# Fitting a helical minibinder to a PilZ domain protein

The surface this binder covers combines a helix, the edges of a few strands and the neighbouring loops, with hydrophobic side chains lying among charged ones. It belongs to a PilZ domain-containing protein from Gammaproteobacteria.

Target sequence: MPPLENADKPVKTNRKIILSGKNGQAHALLVDLSAQHAGVISQRGAKEGTELELIFEIPAFKQFVTLALSAVVSHRHRAKEGVYLKFSFTRNTPEEQAALEDFLAYKHRLLEMGRQQAHPHESLE

Starting binder, 76 residues: MSEQEYLQLIEYITDMAMYLALYKLEKKNKNKAKEIVKKINKEKENLKKILKEKFNNPEALKEIKRRLRRLRKLFQ

In silico complex, binder last:
């Protein structure tokens, strides 16, 4: 049985995101996303264990859906354009989870299509 | 709008167009859906190139907005 690496693989993105907490909101860049995690480049750091709400928009269910997901900082490191913060989602509603999975399925489908086009000579269709 | 904001707009609009093309067409005609996604990806790269080379040219920015508006209409 071939190993399916699963739909949990993160996808790259370049989307605006708002990080919302007790001390207000900050704008940042959503750079990767999976069903359980989000990667964010922020100008402001946050300590591991910090819980924030992540607010961003994705295409799902034929429309743009705004998600507001509770998440905790699980890892951080300095990056070229700020601080990379890895968030783990804490509790998603079924609707939020379904929207994430619909968007991720679309992104993985695009990646699959790009890989098929990247090997045209070997296929000789 | 800044250059980065234009880049995000280009990615946002082309992403929705590709999503809708796959959503509407893939089960009916997989090859047609692939062709449309390929065209939108090419348009995305063309728009990003125009932006990078001609960001300070108001006519180029107008053209980017016009082509994005056309993409938006294609899948309404």
């Amino acid at each position: 049985m071939p190993p399916l690496e699963n739909a949990d693989k993160p996808v790259k993105t370049n989307r605006k995101i708002i990080l919302s907490g007790k001390n207000g909101q900050a704008h940042a860049l959503l750079v990767d996303l999976s069903a359980q995690h989000a990667g964010v480049i922020s100008q402001r750091g946050a300590k591991e264990g910090t819980e924030l709400e992540l607010i961003f928009e994705i295409p799902a269910f034929k429309q743009f859906v705004t998600l507001a997901l509770s998440a905790v900082v699980s890892h951080r490191h300095r990056a070229k354009e700020g601080v990379y913060l890895k968030f783990s989602f804490t509790r998603n509603t079924p609707e939020e989870q379904a929207a994430l999975e619909d968007f991720l399925a679309y992104k993985h489908r695009l990646l699959e299509m790009g890989r098929q086009q990247a090997h045209p000579h070997e296929s000789l269709e | 709008m800044s250059e980065q904001e234009y880049l995000q707009l280009i990615e946002y609009i082309t992403d929705m167009a590709m999503y809708l093309a796959l959503y509407k067409l893939e089960k009916k005609n997989k090859n047609k859906a692939k062709e449309i996604v390929k065209k939108i990806n090419k348009e995305k790269e063309n728009l990003k190139k125009i932006l990078k080379e001609k960001f300070n040219n108001p006519e180029a920015l107008k053209e980017i907005k016009r082509r994005l508006r056309r993409l938006r209409k294609l899948f309404q």

All structures and effects on binding described here come from prediction, not from experiments. Each candidate is made from, and compared with, the best design so far, called the parent. Replacements are always in the binder.

## The first helix and the target's loops

The first candidate is Glu11→Thr, in the binder's first helix, where the glutamate rests against the target's loop residue Asn14. The replacement is predicted to be deleterious. No reliable pose emerges, so any explanation is tentative, but threonine is shorter, uncharged and less comfortable in a helix.

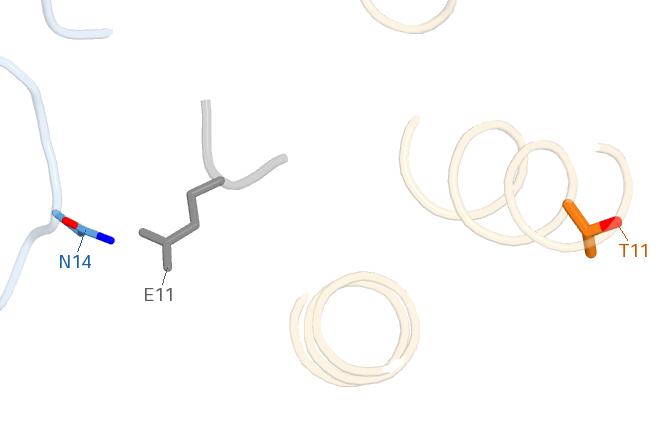
Glu11→Thr overlaid on the parent's pose near Asn14, with the old side chain gray, the new one orange and target residues blue. Only one of the repeated predictions is pictured each time, with dashes for its possible hydrogen bonds; a bond that most other predictions lack is treated as absent in the text.

Next is Tyr19→Asp + Lys30→Ala. Tyr19 lies against the target's Pro59, Ala60 and Tyr106 and hydrogen bonds to Asp102 and the Phe61 backbone; Lys30, in the second helix, has no lasting partner. The pair comes out behind in the prediction. Its placement is uncertain, and I suspect position 19, where aspartate removes the ring and could bring negative charge near Asp102.

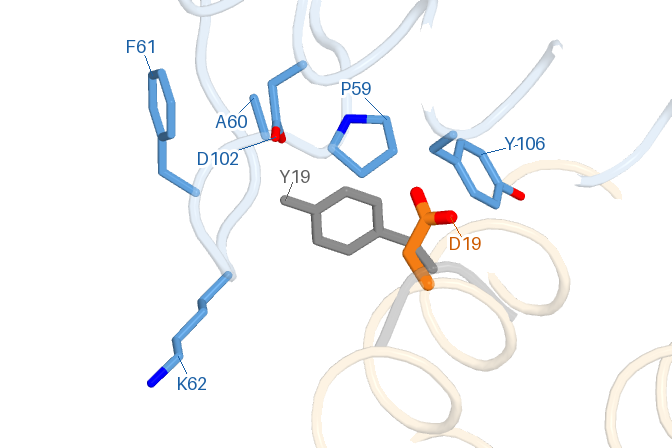
Tyr19→Asp overlaid on the parent's pose, with target Pro59 to Lys62, Asp102 and Tyr106.

Gln4→Met + Leu20→Phe changes two first-helix residues that only graze the target, at Asn14 and Lys62 respectively. The predicted effect is neutral, and neither is kept. Met4 finds no stable contact, while Phe20 leans on Lys62, apparently adding little.

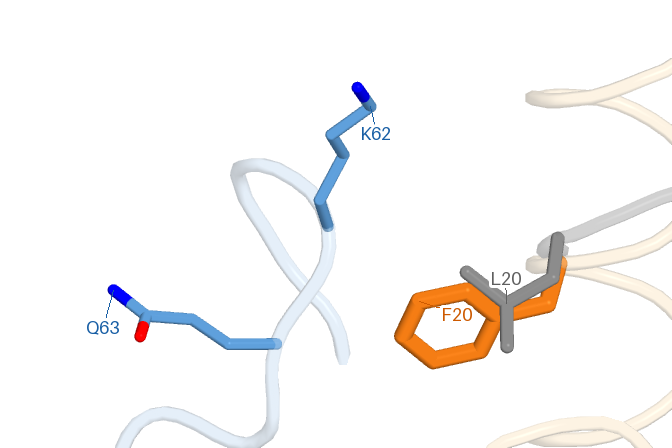
Leu20→Phe beside target Lys62 and Gln63.

In Tyr12→Phe + Glu26→Asp, the original tyrosine touches the target's strand residues Glu57 and Phe64 and hydrogen bonds to Glu57. Glu26 forms a salt bridge with target Arg109. This candidate finishes level with the parent in the prediction and is set aside. Phe12 keeps the packing without the hydrogen bond, and the shorter Asp26 loses the bridge, suggesting that neither polar link is essential.

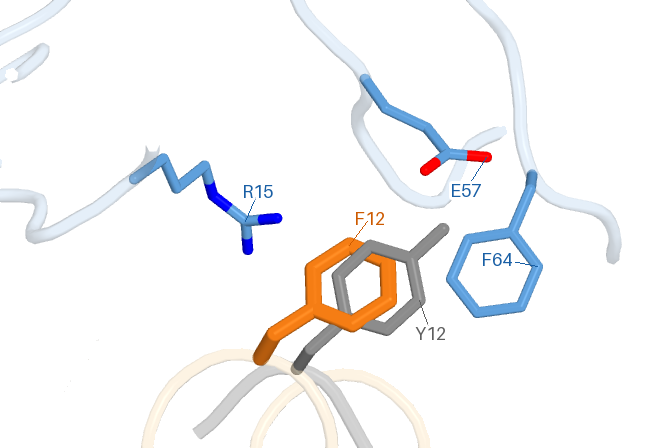
Tyr12→Phe with target Arg15, Glu57 and Phe64.

Glu11→Gln + Tyr19→Phe alters the residue beside target Asn14 and the one bonded to target Asp102 and Phe61. Together they are predicted to be deleterious. The model cannot place this binder with confidence. Shapes are nearly preserved, which points toward the missing charge or hydroxyl without separating the two.

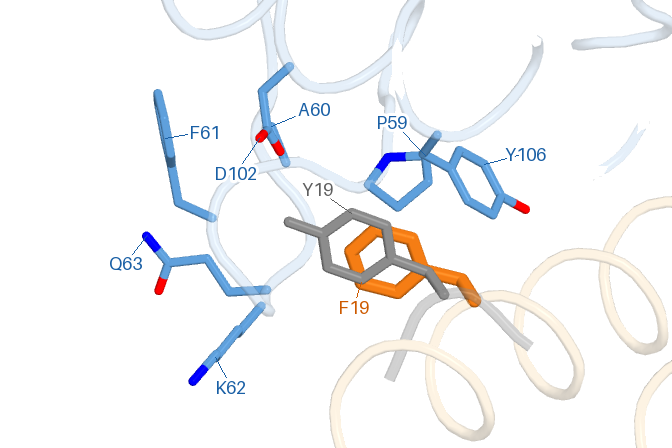
Tyr19→Phe with target Pro59 to Gln63, Asp102 and Tyr106.

## Along the target's helix

Glu26→Val, by itself, replaces the salt-bridge partner of target Arg109. It is predicted to be neutral, so glutamate stays. Valine nestles against the arginine instead, and as with Asp26, the charge pair seems dispensable.

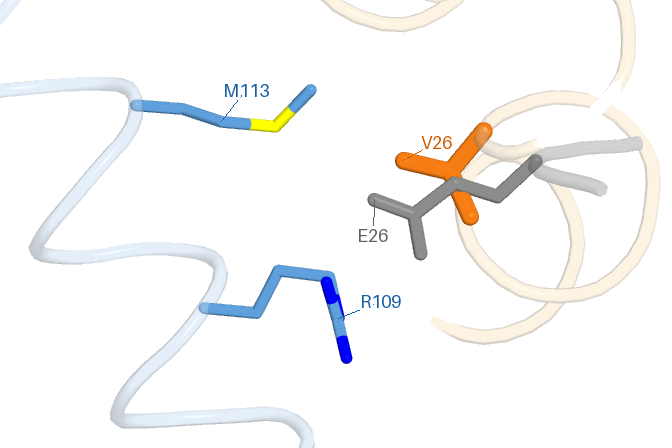
Glu26→Val near target Arg109 and Met113.

Leu22→Ile concerns a first-helix residue seated against the target's Tyr106, Arg109, Leu110 and Met113. It comes out far ahead in the prediction and becomes the parent. Ile22 retains these partners except Leu110, and binder Met18 now also reaches Tyr106. Branching closer to the backbone may let the helices seat better, though the contacts hardly explain so large a gain.

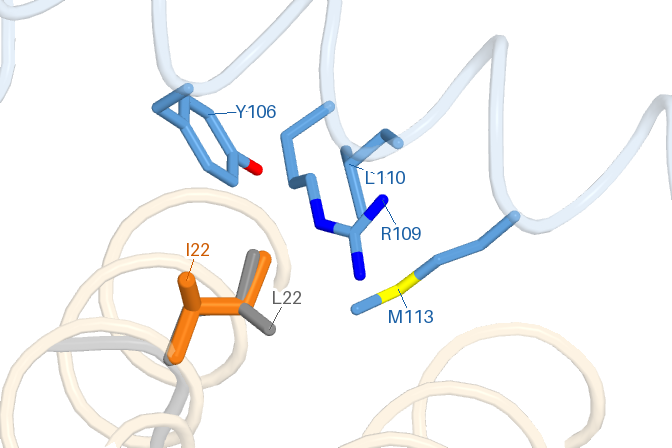
Leu22→Ile against target Tyr106, Arg109, Leu110 and Met113.

Then comes Glu11→Asn + Phe75→Met. In this parent, Glu11 both touches target Asn14 and pairs with target Lys107, while Phe75, in the third helix, has no regular partner. The predicted result is strongly deleterious. Neither new residue holds a contact, and Ile22 loses touch with Arg109. Every candidate lacking Glu11 has fallen behind, so its reach and charge probably matter, although Met75 may share the blame.

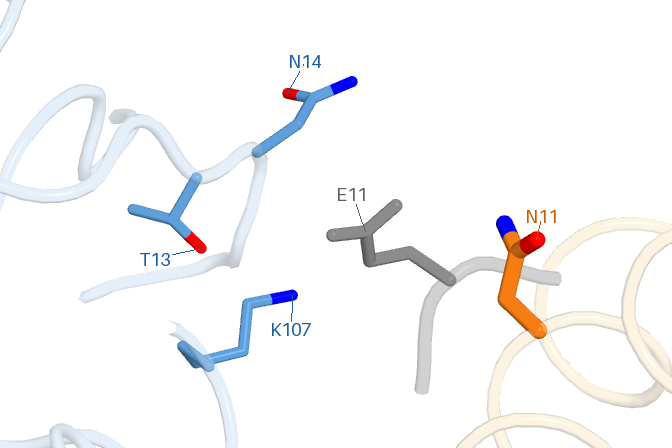
Glu11→Asn near target Thr13, Asn14 and Lys107.

Tyr23→Arg + Phe75→Tyr replaces a first-helix ring lying on target Lys62, along with that unengaged third-helix phenylalanine. The combination is predicted to be beneficial, and both carry forward. Arg23 forms a salt bridge with target Asp102, Tyr19 picks up the Lys62 contact, and Tyr75 remains without a steady partner. The new charge pair is the likelier cause, but is not tested alone.

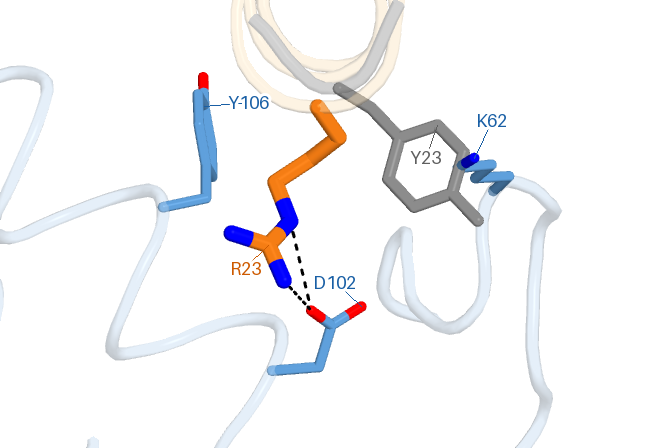
Tyr23→Arg with target Lys62, Asp102 and Tyr106.

Asn41→Lys sits in the second helix, where asparagine just brushes target Leu110. The prediction puts it ahead, making it the new parent. Lysine lies along Leu110 and hydrogen bonds to its backbone, so the longer side chain probably closes a gap.

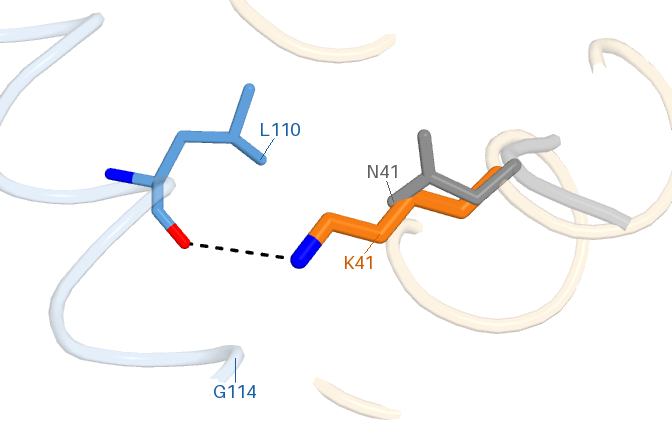
Asn41→Lys beside target Leu110 and Gly114.

## Around the target's Pro59 and Phe64

Tyr12→Asp + Tyr19→Trp changes two aromatic residues. Tyr12 now touches target Arg15 and Phe64 and bonds to the Lys16 backbone. Tyr19 nestles between the target's Pro59 to Lys62 stretch and its helix, hydrogen bonding to Asp102 and the Phe61 and Lys62 backbones. This candidate falls far behind in the prediction. The binder shifts: Asp12 pairs with Arg15 and touches Pro59 and Phe64, while Trp19 leaves the loop and rests on Tyr106 and Arg109. Tryptophan plausibly fits the tyrosine's niche poorly, though Asp12 may contribute.

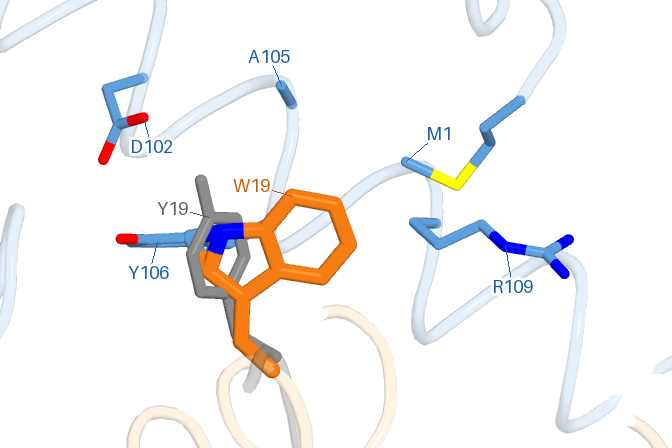
Tyr19→Trp with the old binder overlaid on the new pose, near target Asp102, Ala105, Tyr106 and Arg109.

Tyr12→Leu + Glu26→Pro takes the same Tyr12 together with Glu26, which meets target Arg109 and Met113. The pair is predicted to be strongly deleterious. Leu12 keeps only Phe64, and Pro26 has no stable contact. Since aspartate and valine were tolerated at 26, proline distorting the helix is a reasonable suspicion, though not an isolated effect.

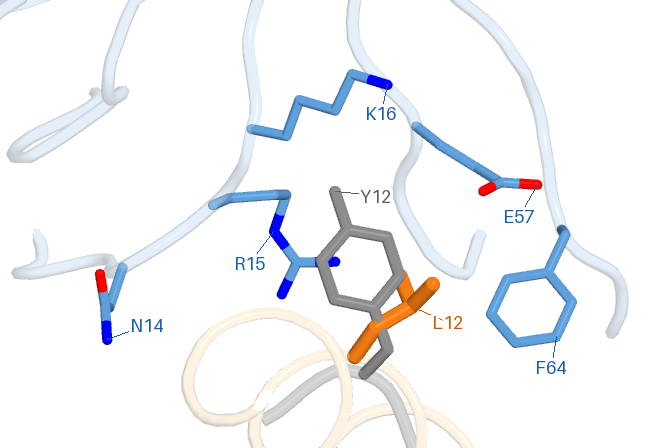
Tyr12→Leu with target Asn14, Arg15, Lys16, Glu57 and Phe64.

Tyr19→Phe, now alone, removes just the hydroxyl from the residue bonded to target Asp102 and the loop backbone. Predicted binding drops sharply. The ring keeps only Tyr106, and binder Met16 loses target Pro59. The hydroxyl appears to pin the ring between loop and helix, consistent with the setbacks that accompanied aspartate and tryptophan.

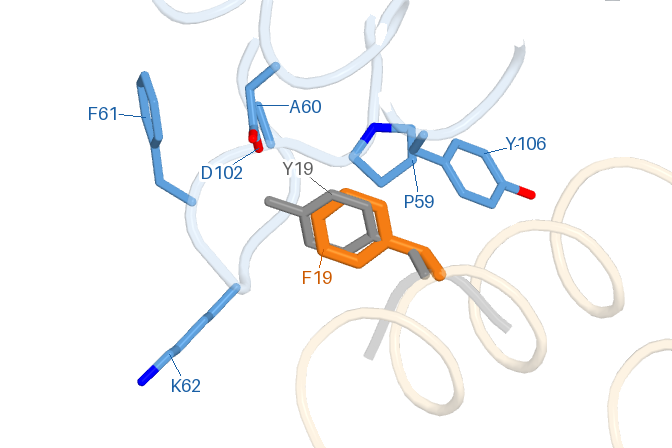
Tyr19→Phe with target Pro59 to Lys62, Asp102 and Tyr106.

Leu20→Phe also returns alone, in a parent whose leucine rests on target Lys62. This time it comes out far behind in the prediction. Phe20 touches Lys62 and Gln63, while binder Gln8 loses target Asn14 and Lys16, and Tyr12 loses target Arg15. The ring may nudge the helix out of place. Its earlier neutral showing, alongside Met4, suggests that the cost depends on the surrounding sequence.

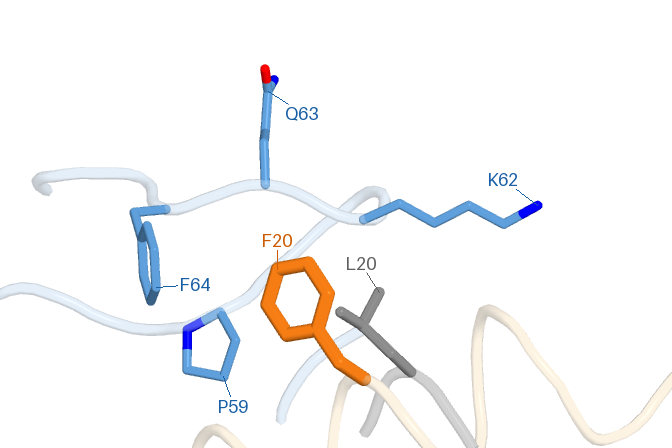
Leu20→Phe near target Pro59, Lys62, Gln63 and Phe64.

## The target's Asn14 to Lys16 stretch

Gln8→Phe + Met16→Phe puts two rings on the first helix. Gln8 touches target Asn14 and Lys16, and Met16 covers target Pro59, Gln63 and Phe64. The outcome is predicted to be neutral, leaving the parent unchanged. Phe8 adds target Arg15 and Leu29, and Phe16 adds Lys62, so wider contact does not necessarily help.

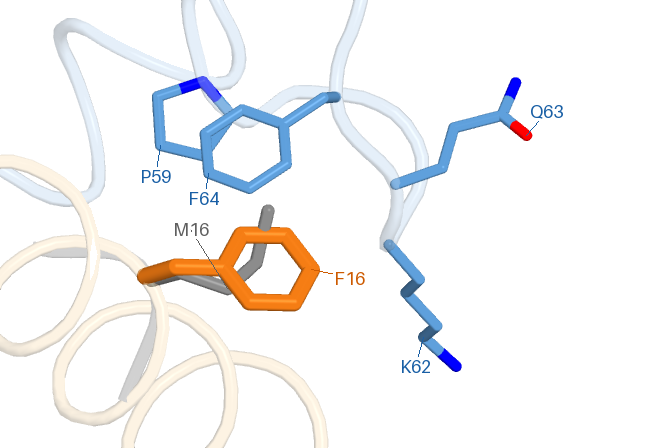
Met16→Phe against target Pro59, Lys62, Gln63 and Phe64.

Gln8→Phe + Tyr12→Glu combines that change at 8 with replacing the tyrosine that touches target Arg15, Lys16 and Phe64. This pairing is predicted to be beneficial, and both are adopted. Phe8 again spreads over target Asn14 to Lys16 and Leu29, and Arg23 gains a hydrogen bond to the Asp102 backbone. Glu12, however, sits near the like-charged target Glu57. The contacts do not readily explain the gain, and neither replacement can claim it alone.

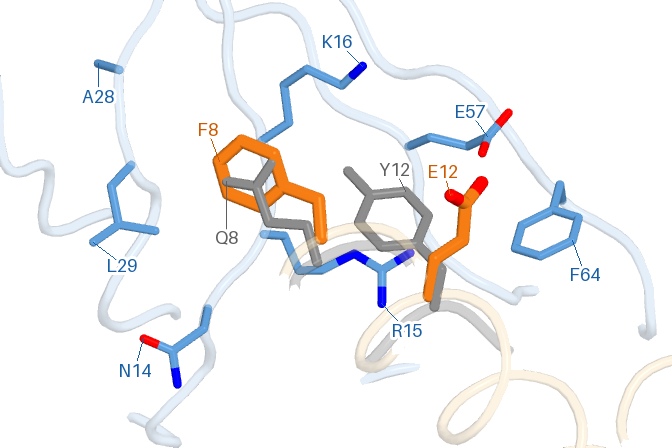
Gln8→Phe + Tyr12→Glu near target Asn14, Arg15, Lys16, Leu29, Glu57 and Phe64.

Phe8→Ser exchanges that broadly contacting ring for a small polar group. The prediction is essentially unchanged, and Phe8 stays. Serine bonds to the target's Asn14 backbone and touches Arg15, binder Gln4 reaches Asn14 and Leu29, and Glu11 pairs with Lys107. The proximity of Glu12 to Glu57 also disappears. These adjustments may compensate, so a ring seems optional here.

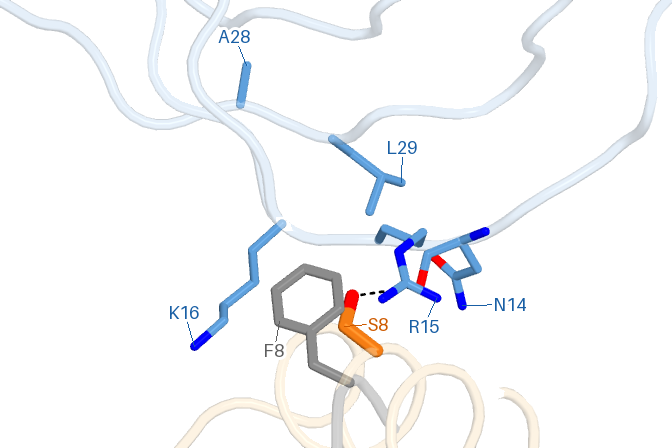
Phe8→Ser with target Asn14, Arg15, Lys16, Ala28 and Leu29.

## The second helix and the target's Leu110

Lys41→Met replaces the lysine that lies along target Leu110 and bonds to its backbone. It is predicted to be neutral and is not retained. Methionine preserves the packing without the hydrogen bond, suggesting that lysine's advantage over asparagine is mostly reach.

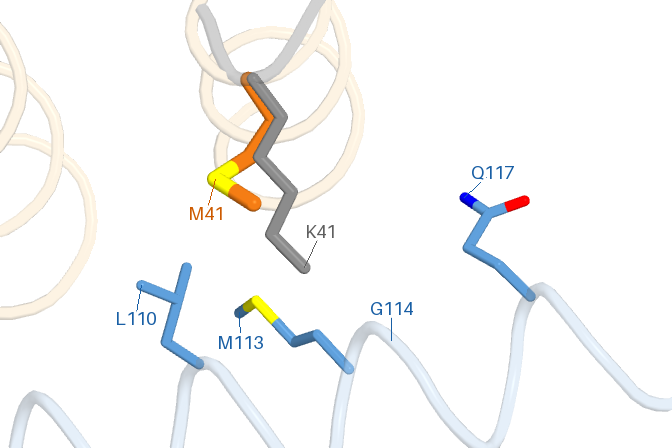
Lys41→Met near target Leu110, Met113, Gly114 and Gln117.

## What this target wants

The best design carries Gln8→Phe + Tyr12→Glu + Leu22→Ile + Tyr23→Arg + Asn41→Lys + Phe75→Tyr. It comes out far ahead of the start in the prediction, with a confidently modelled interface in which Tyr75 now touches target Phe64.

Final sequence: MSEQEYLFLIEEITDMAMYLAIRKLEKKNKNKAKEIVKKIKKEKENLKKILKEKFNNPEALKEIKRRLRRLRKLYQ

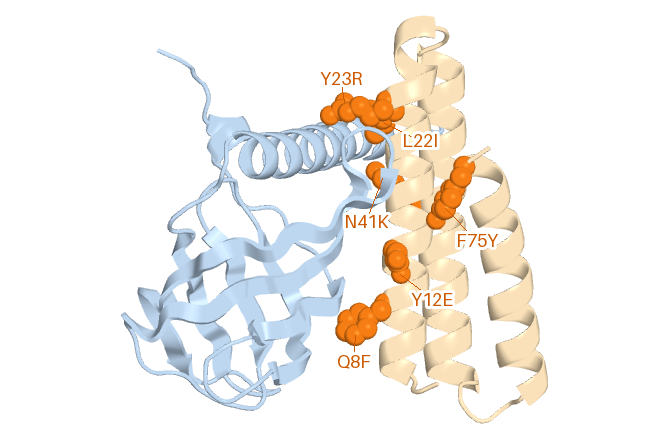
The final complex, with the target pale blue, the binder pale orange and side chains that differ from the start as orange spheres.

The predictions favor a first helix anchored by Tyr19, whose hydroxyl is available to target Asp102 and the loop backbone. They favor isoleucine at 22 against the target's helix, glutamate at 11 near target Asn14 and Lys107, and a long side chain at 41, lysine or methionine, on target Leu110. Arginine at 23, facing Asp102, probably helps too. Binder Asp15, paired with target Arg15 and Lys107, and the hydrophobic Met18 and Val37 also contribute contacts, but are never varied.

Positions 8, 12, 16 and 26 look more accommodating, though mostly judged in pairs, and the salt bridge to target Arg109 appears optional. The predictions argue against replacing Tyr19 or Glu11, against phenylalanine at 20 once the interface is refined, and, less certainly, against proline at 26.